# Redesigning a nanobody against a DUF982 protein

The target is a DUF982 domain-containing protein from the Rhizobium/Agrobacterium group.

Target sequence: MSQHLWPTPIQFETSDGYAYSVNGPREALEALVSIFPDKFGSRYDEAVQACKAVLEGQAATDTTRSKFLSSLNENGLRVIDA

Starting nanobody, numbered sequentially along the chain: QVQLVESGGGLVQAGGSLRLSCAASGFTFKQSPMRWYRQAPGKEREWVAAIGKDGRNTYYADSVKGRFTISRDNAKNTVYLQMNSLKPEDTAVYYCNVLLLGRSPEADQYWGQGTQVTVSA

Every structure and outcome here comes from prediction, and nothing has been measured.

## Trial 1: L99A and P105R

The predicted consequence of L99A with P105R is a loss in complex formation. In the starting binder's CDR3, L99 rests against the target's V33 and Y44, and P105 against its R26. The variant has no reliable pose, but alanine may leave a hydrophobic gap, and arginine brings positive charge toward another arginine. The starting design remains the incumbent.

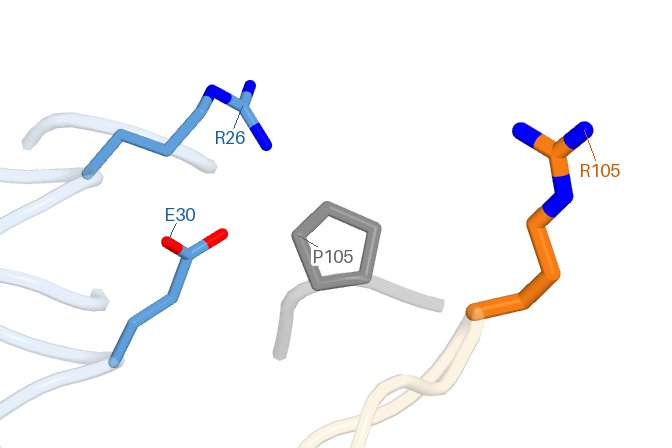
P105R laid onto the earlier pose near R26 and E30, with the old side chain gray, the new one orange and target residues blue. Only one of the repeated predictions is pictured each time, with dashes for its possible hydrogen bonds; the text goes by what most predictions agree on, which may be fewer bonds.

## Trial 2: L99W and A107I

For the L99W and A107I variant, predicted affinity declines sharply. The binder's A107 sits against the target's L29 and V33 while its backbone hydrogen bonds to K52. Both substitutions add bulk around the target's V33, so crowding is plausible, though no dependable pose emerges to show it. Neither is kept.

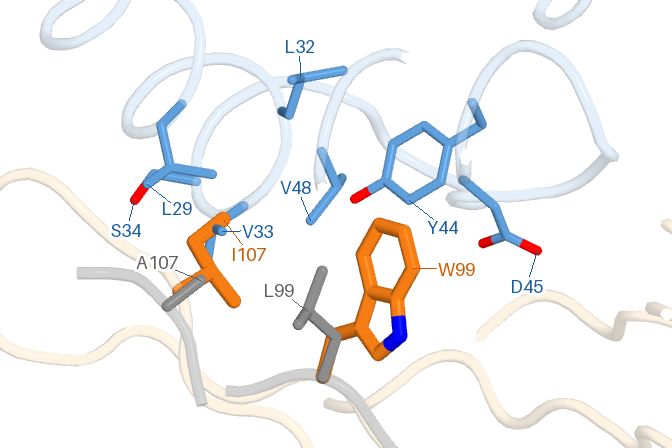
A107I and L99W overlaid on the earlier pose, with the target's L29, V33 and Y44.

## Trial 3: Q109Y

The short version for Q109Y: much better predicted binding. The original CDR3 glutamine only grazes the target's V48 and Q49. Tyrosine lies against D45 and V48 on that helix and hydrogen bonds to D45. It probably suits the spot because its ring covers nonpolar surface while its hydroxyl can satisfy a carboxylate. This variant becomes the incumbent.

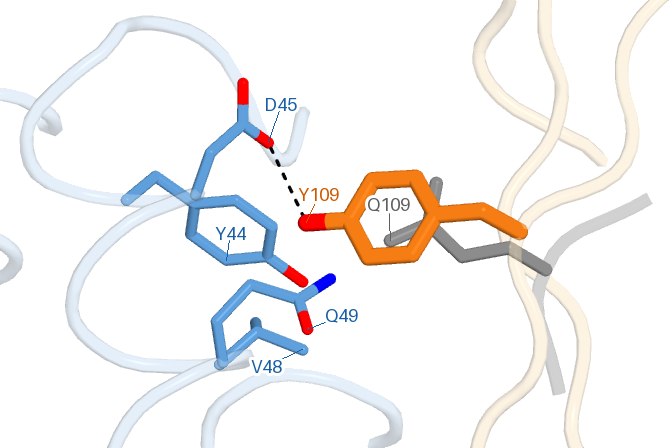
Q109Y beside the target's D45, V48 and Q49.

## Trial 4: L99F and E106D

Relative to the incumbent, L99F with E106D is predicted to disfavor complex formation. The binder's F99 keeps leucine's contacts with the target's V33 and Y44 and also reaches V48, while the binder's R35 gains contact with K39.

In CDR3, E106 forms a salt bridge with the target's R26, despite the like charge of E30 nearby. The shorter D106 finds no lasting partner. That loss may outweigh the added packing, but the two effects cannot be separated, and both substitutions are dropped.

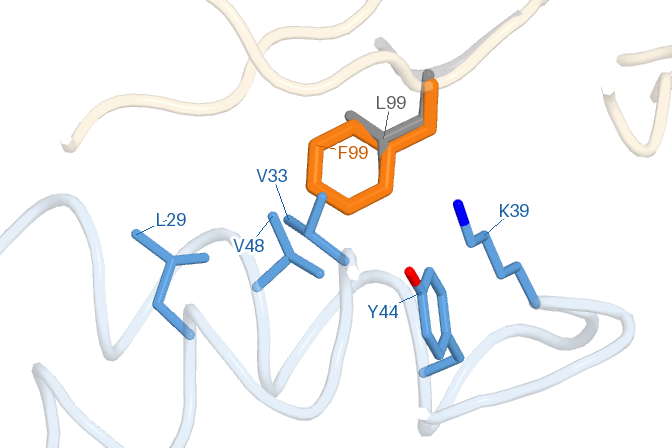
L99F among the target's V33, Y44 and V48.

## Trial 5: L99Y and Y109W

Judged against the incumbent, the L99Y and Y109W variant's modelled hold on the target is far looser. It cannot be placed with confidence. Tryptophan lacks the hydroxyl that Y109 can offer the target's D45, and tyrosine at binder position 99 brings a larger, more polar group toward V33 and Y44. Either could be responsible, and the incumbent stays.

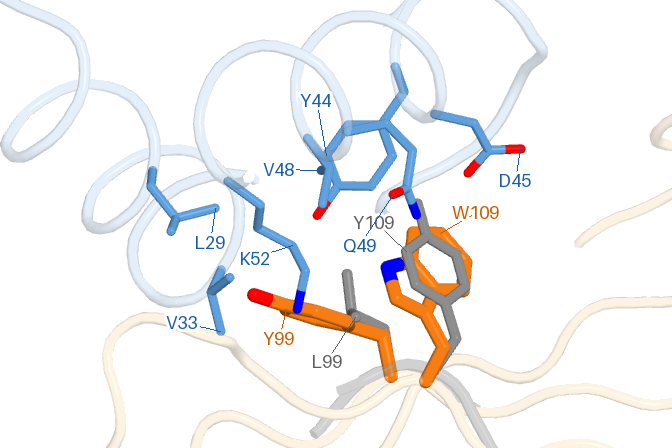
Y109W and L99Y overlaid on the earlier pose, with the target's V33, Y44, D45 and V48.

## Trial 6: R35N and P105Q

Predicted binding after R35N and P105Q deteriorates greatly. At CDR1 position 35, asparagine preserves arginine's hydrogen bond to the backbone of the target's K39, but removes a positive charge near D45. The binder's P105, which in this incumbent leans on the target's K52, L55 and E56, becomes a glutamine with no stable contact. Lost charge and lost packing may both contribute. The pair is discarded.

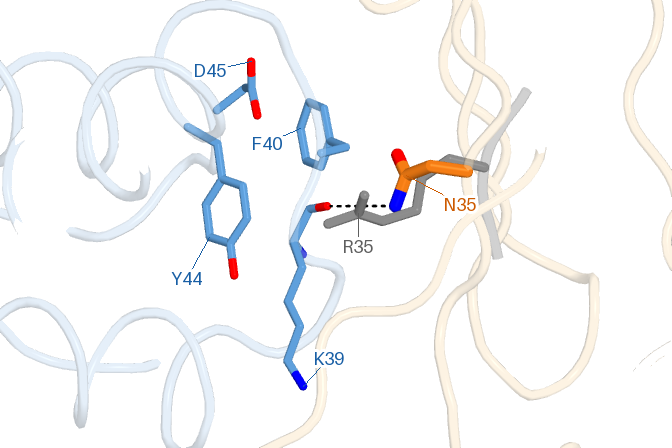
R35N near the target's K39 and D45.

## Trial 7: P105G and E106D

For complex formation, P105G with E106D brings a predicted gain. The two CDR3 residues effectively trade partners. Position 105 leaves the target's K52, L55 and E56 and, as glycine, makes a backbone hydrogen bond to R26. Position 106 leaves R26 and forms a salt bridge with K52, although it now lies near the like-charged E56.

The same aspartate has no partner in trial 4, so glycine's flexibility may be what lets the loop rearrange. Both substitutions enter the incumbent.

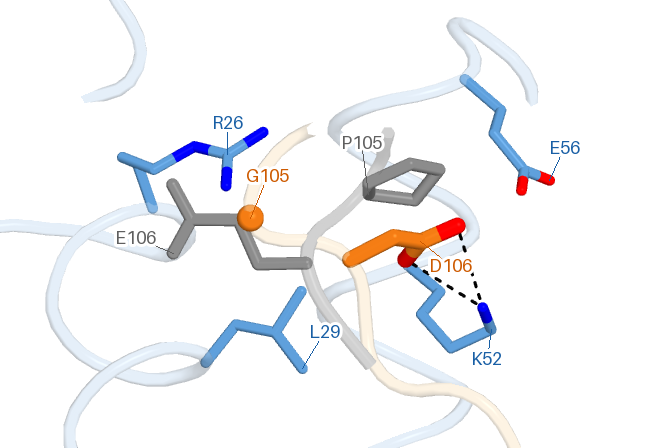
P105G and E106D with the target's R26, K52 and E56, the old binder laid onto the new pose.

## Trial 8: P33V

For the P33V variant, computed affinity falls steeply. Valine at this CDR1 position touches the target's D38 and K39, just as proline does. Elsewhere, the binder's L99 gains contact with V48 and its D108 forms a salt bridge with K52, but its N57 loses a hydrogen bond to D38. Proline's rigidity may help align the binder with this target loop, though the contacts do not fully explain so large a drop. Proline stays.

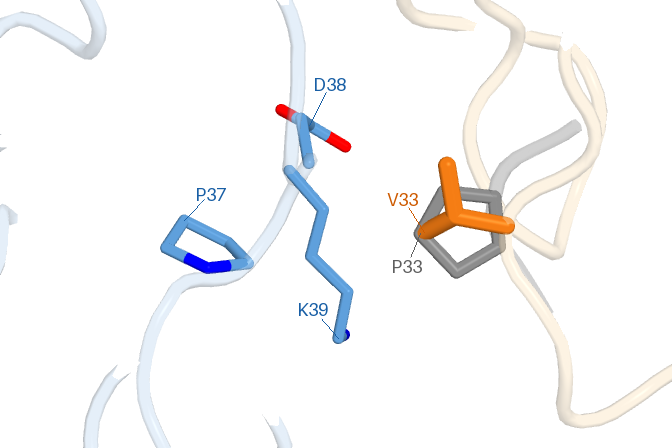
P33V against the target's P37, D38 and K39.

## Trial 9: Y59F

In brief, Y59F means much worse predicted binding. The ring at this CDR2 position still lies against the target's D38 and F40, but the hydrogen bond to D38 disappears. Since only a hydroxyl has been removed, this is good evidence that the bond matters: covering a carboxylate without offering it a donor is probably costly. Tyrosine is retained.

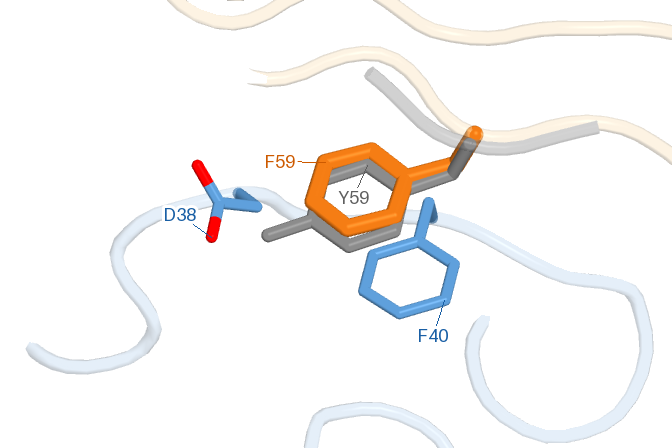
Y59F beside the target's D38 and F40.

## Trial 10: R35Y and G52Q

Compared with the incumbent, R35Y with G52Q is expected to strongly disfavor complex formation. The binder's R35 now both hydrogen bonds to the target's K39 backbone and forms a salt bridge with D45, which tyrosine cannot do. In CDR2, G52 just brushes the target's D38, and there may be little room for a side chain. With no trustworthy pose, both explanations are tentative. Neither substitution survives.

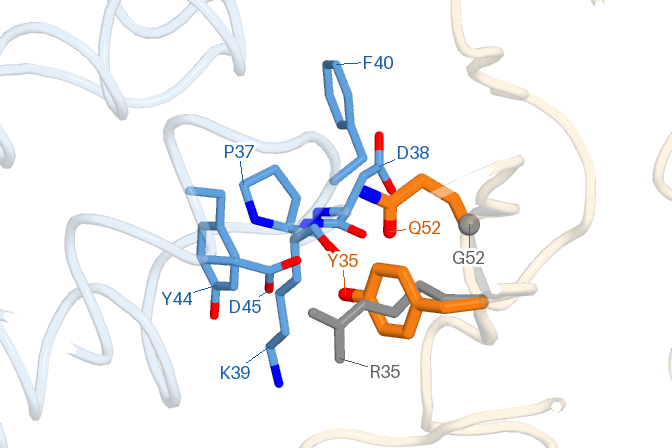
R35Y and G52Q overlaid on the earlier pose, with the target's D38, K39 and D45.

## Trial 11: Y109K

The Y109K variant's predicted grip on the target is much looser than the incumbent's. Lysine might seem a natural partner for the target's D45, yet the complex no longer settles into a convincing arrangement. Tyrosine both hydrogen bonds to D45 and covers V48, and a flexible charged chain is apparently a poor replacement for that flat surface. Y109 stays.

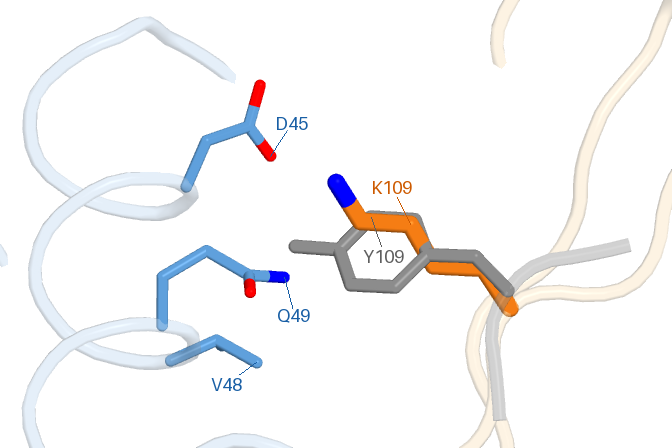
Y109K near the target's D45, V48 and Q49.

## Trial 12: Y59L and Y109H

Modelled binding after Y59L and Y109H deteriorates markedly, and the pose becomes uncertain. Each original tyrosine hydrogen bonds to a target aspartate, Y59 to D38 and Y109 to D45. Leucine has no side-chain donor, and histidine may be too short to stand in. The incumbent keeps both tyrosines.

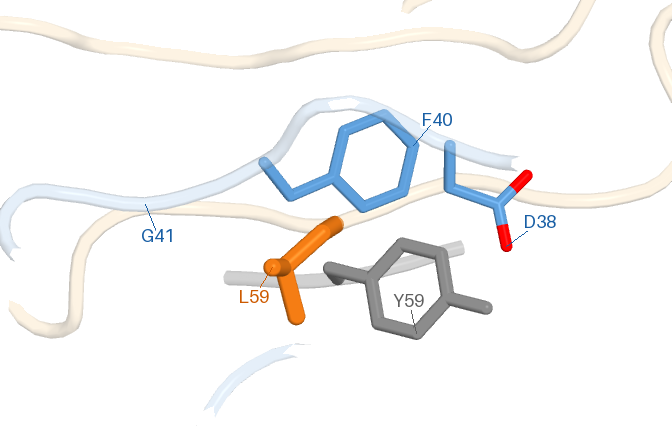
Y59L near the target's D38, F40 and G41.

## Trial 13: Y59I and L99W

The computed effect of Y59I with L99W is a large loss in complex formation. Isoleucine removes both the ring that meets the target's F40 and the hydroxyl that bonds to D38. Tryptophan puts much more bulk where the binder's L99 meets the target's Y44. No clear pose results, and since losing the Y59 hydroxyl is already damaging, this says little about tryptophan itself. Both are set aside.

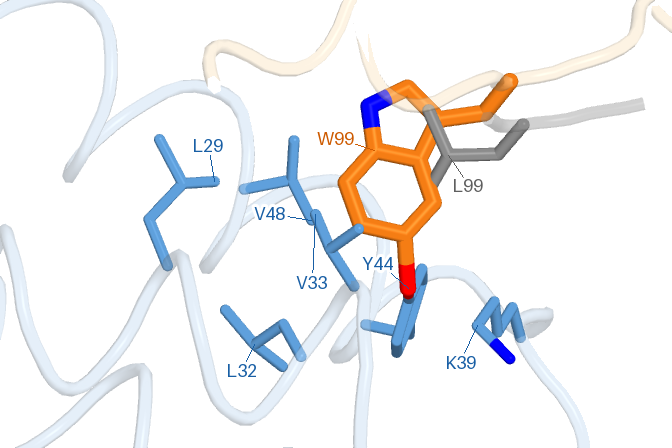
L99W among the target's V33, Y44 and V48.

## Trial 14: R35M and G52N

For the R35M and G52N variant, expected affinity drops a long way. Methionine is long like arginine but cannot reproduce its salt bridge to the target's D45 or its hydrogen bond to the K39 backbone. Asparagine adds a side chain where the binder's G52 skims the target's D38. The variant's placement is unreliable, leaving lost polar contacts and crowding as possible causes. The incumbent is unchanged.

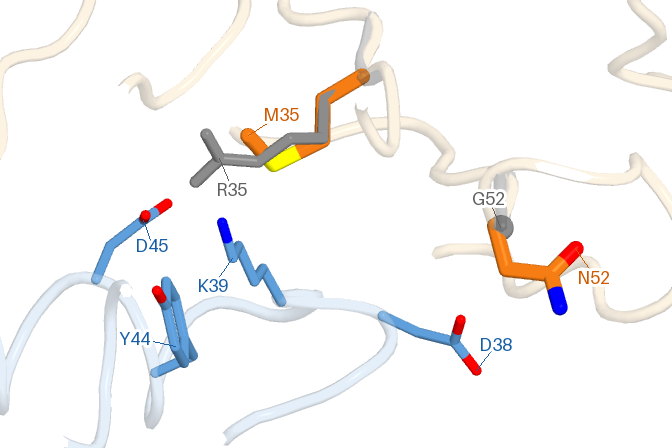
R35M and G52N overlaid on the earlier pose, with the target's D38, K39 and D45.

## Trial 15: P33N and R35P

The upshot for P33N with R35P: binding is predicted to be far weaker. CDR1 gives up the proline that rests on the target's D38 and K39, along with the arginine that links K39 and D45. A proline at binder position 35 could also distort the strand there. No credible pose is found, and neither substitution is adopted.

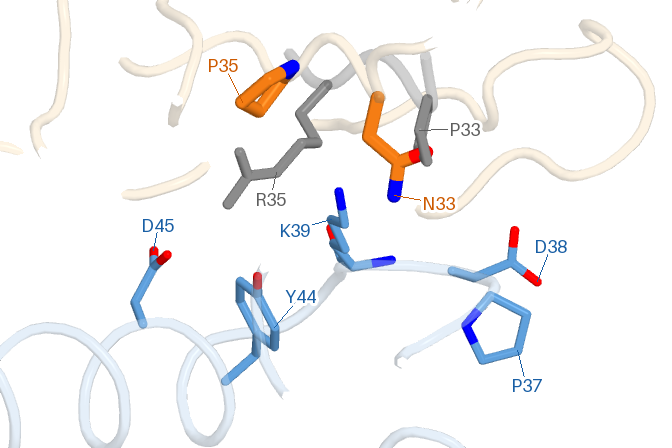
P33N and R35P near the target's D38, K39 and D45.

## Trial 16: L100I

Against the incumbent, L100I is predicted to disfavor complex formation. Both side chains at this CDR3 position make only glancing contact with the target's V33. The visible change is elsewhere, as the binder's N57 loses its hydrogen bond to D38. Isoleucine branches close to the backbone and might nudge the loop, but the local contacts offer no explanation. It is not carried forward.

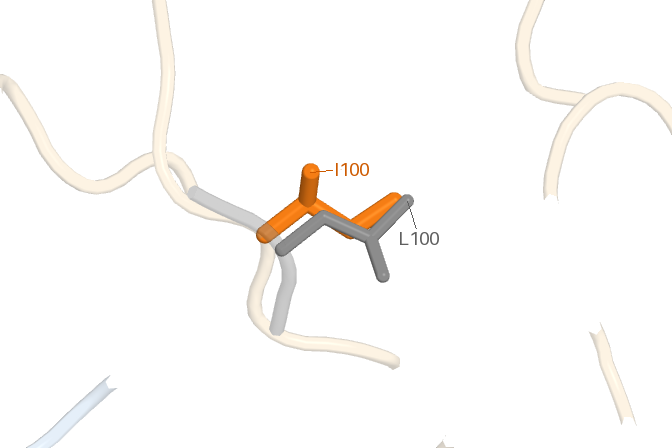
L100I, with no target residue close enough to be drawn.

## Trial 17: S32N and L100F

With S32N and L100F, the modelled hold on the target is firmer than the incumbent's. Neither serine nor asparagine at CDR1 position 32 makes a persistent target contact, and F100 in CDR3 only skims the target's V33, as leucine does. The binder's Y109 even loses its packing against D45, while keeping the hydrogen bond. The contacts do not explain the gain, which could reflect loop shape and cannot be assigned to either substitution. Both join the incumbent.

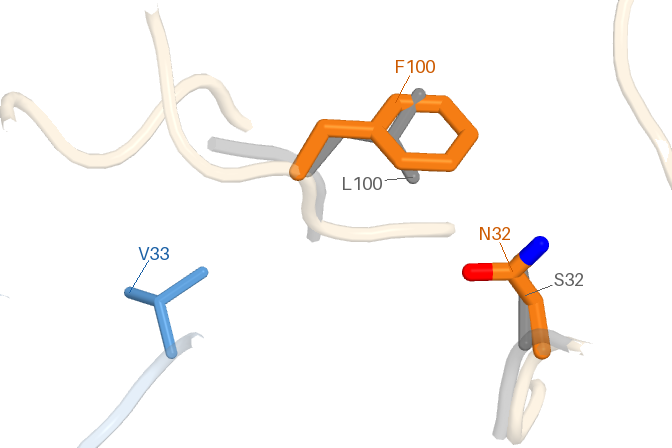
L100F and S32N, shown with the target's V33.

## Trial 18: A50Y

Predicted binding after A50Y deteriorates substantially. The small CDR2 alanine sits against the target's F40, whereas tyrosine touches D38, K39 and F40 and hydrogen bonds to D38. The pose shifts, giving the binder's W47 a backbone hydrogen bond to S42 and restoring Y109's packing against D45.

However, the binder's P33 comes away from the target's D38 and K39, and its R35 loses the salt bridge to D45. The large ring seems to win its contacts by displacing more valuable ones. Alanine stays.

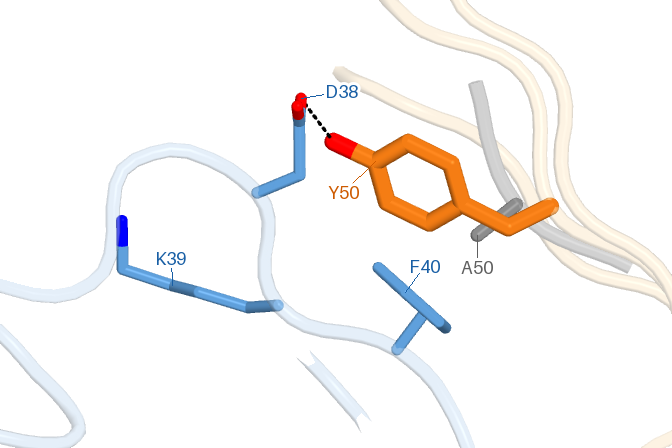
A50Y against the target's D38, K39 and F40.

## Trial 19: R35H and Y59W

The predicted result of R35H with Y59W is a major loss in complex formation, with no well-defined pose. Histidine is shorter than arginine and mostly neutral, making it a poor salt bridge partner for the target's D45. Tryptophan keeps an aromatic surface for the target's F40 but lacks the hydroxyl that serves D38. The incumbent stands.

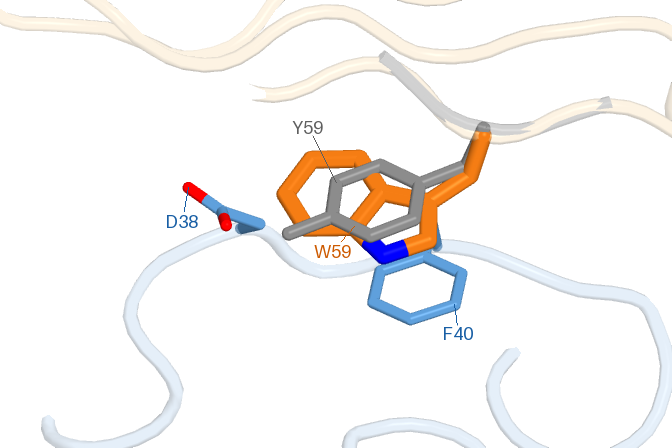
Y59W overlaid on the earlier pose, with the target's D38 and F40.

## The final design

The best design is the trial 17 variant, carrying S32N, L100F, P105G, E106D and Q109Y. Its interface is modelled with confidence, and it is predicted to bind far better than the start.

Final sequence: QVQLVESGGGLVQAGGSLRLSCAASGFTFKQNPMRWYRQAPGKEREWVAAIGKDGRNTYYADSVKGRFTISRDNAKNTVYLQMNSLKPEDTAVYYCNVLFLGRSGDADYYWGQGTQVTVSA

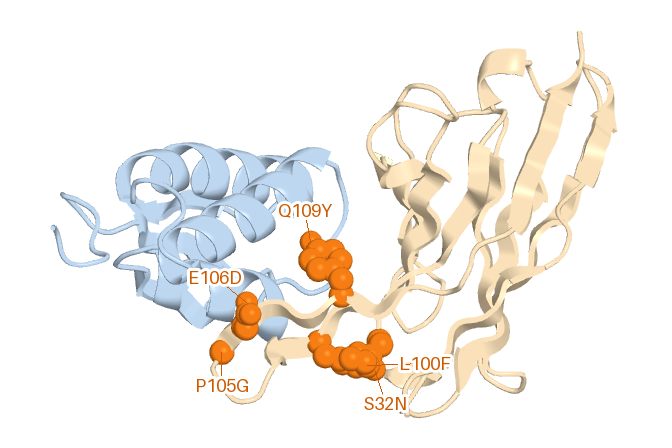
The final complex, with the target pale blue, the binder pale orange and the side chains that differ from the start as orange spheres.

## What this target wants from a binder

The predictions favor hydrogen bond donors for the target's D38 and D45. The binder's N57 and Y59 serve D38, while R35, Y109 and the framework residue Y37 serve D45. Single substitutions make the strongest case for tyrosine at 59 and 109, where a ring and a hydroxyl appear to work together. Every variant lacking R35 fares much worse, though each also carries a second substitution.

Along the target's loop from D38 to G41, the favored binder has a rigid P33 against D38 and K39, a small A50 against F40, and the framework's W47 over F40 and G41. Binder position 52 is probably best left as glycine.

The target's hydrophobic L29, V33 and Y44 are covered by the binder's L99, L101 and A107. No variant replacing L99 or A107 helps, although none tests those changes alone. Nearby, the predictions favor G105 and D106 together, with the binder's D106 pairing with the target's K52 and, in the final model, its S104 backbone bonding to R26. N32 and F100 are also favored as a pair, for unclear reasons.

The predictions argue against removing donors from the target's aspartates, trading Y109's ring for a charge, replacing P33, putting isoleucine at binder position 100, and adding bulk at 50. Extra contacts are a poor bargain here when they displace the ones anchoring the binder to D38 and D45.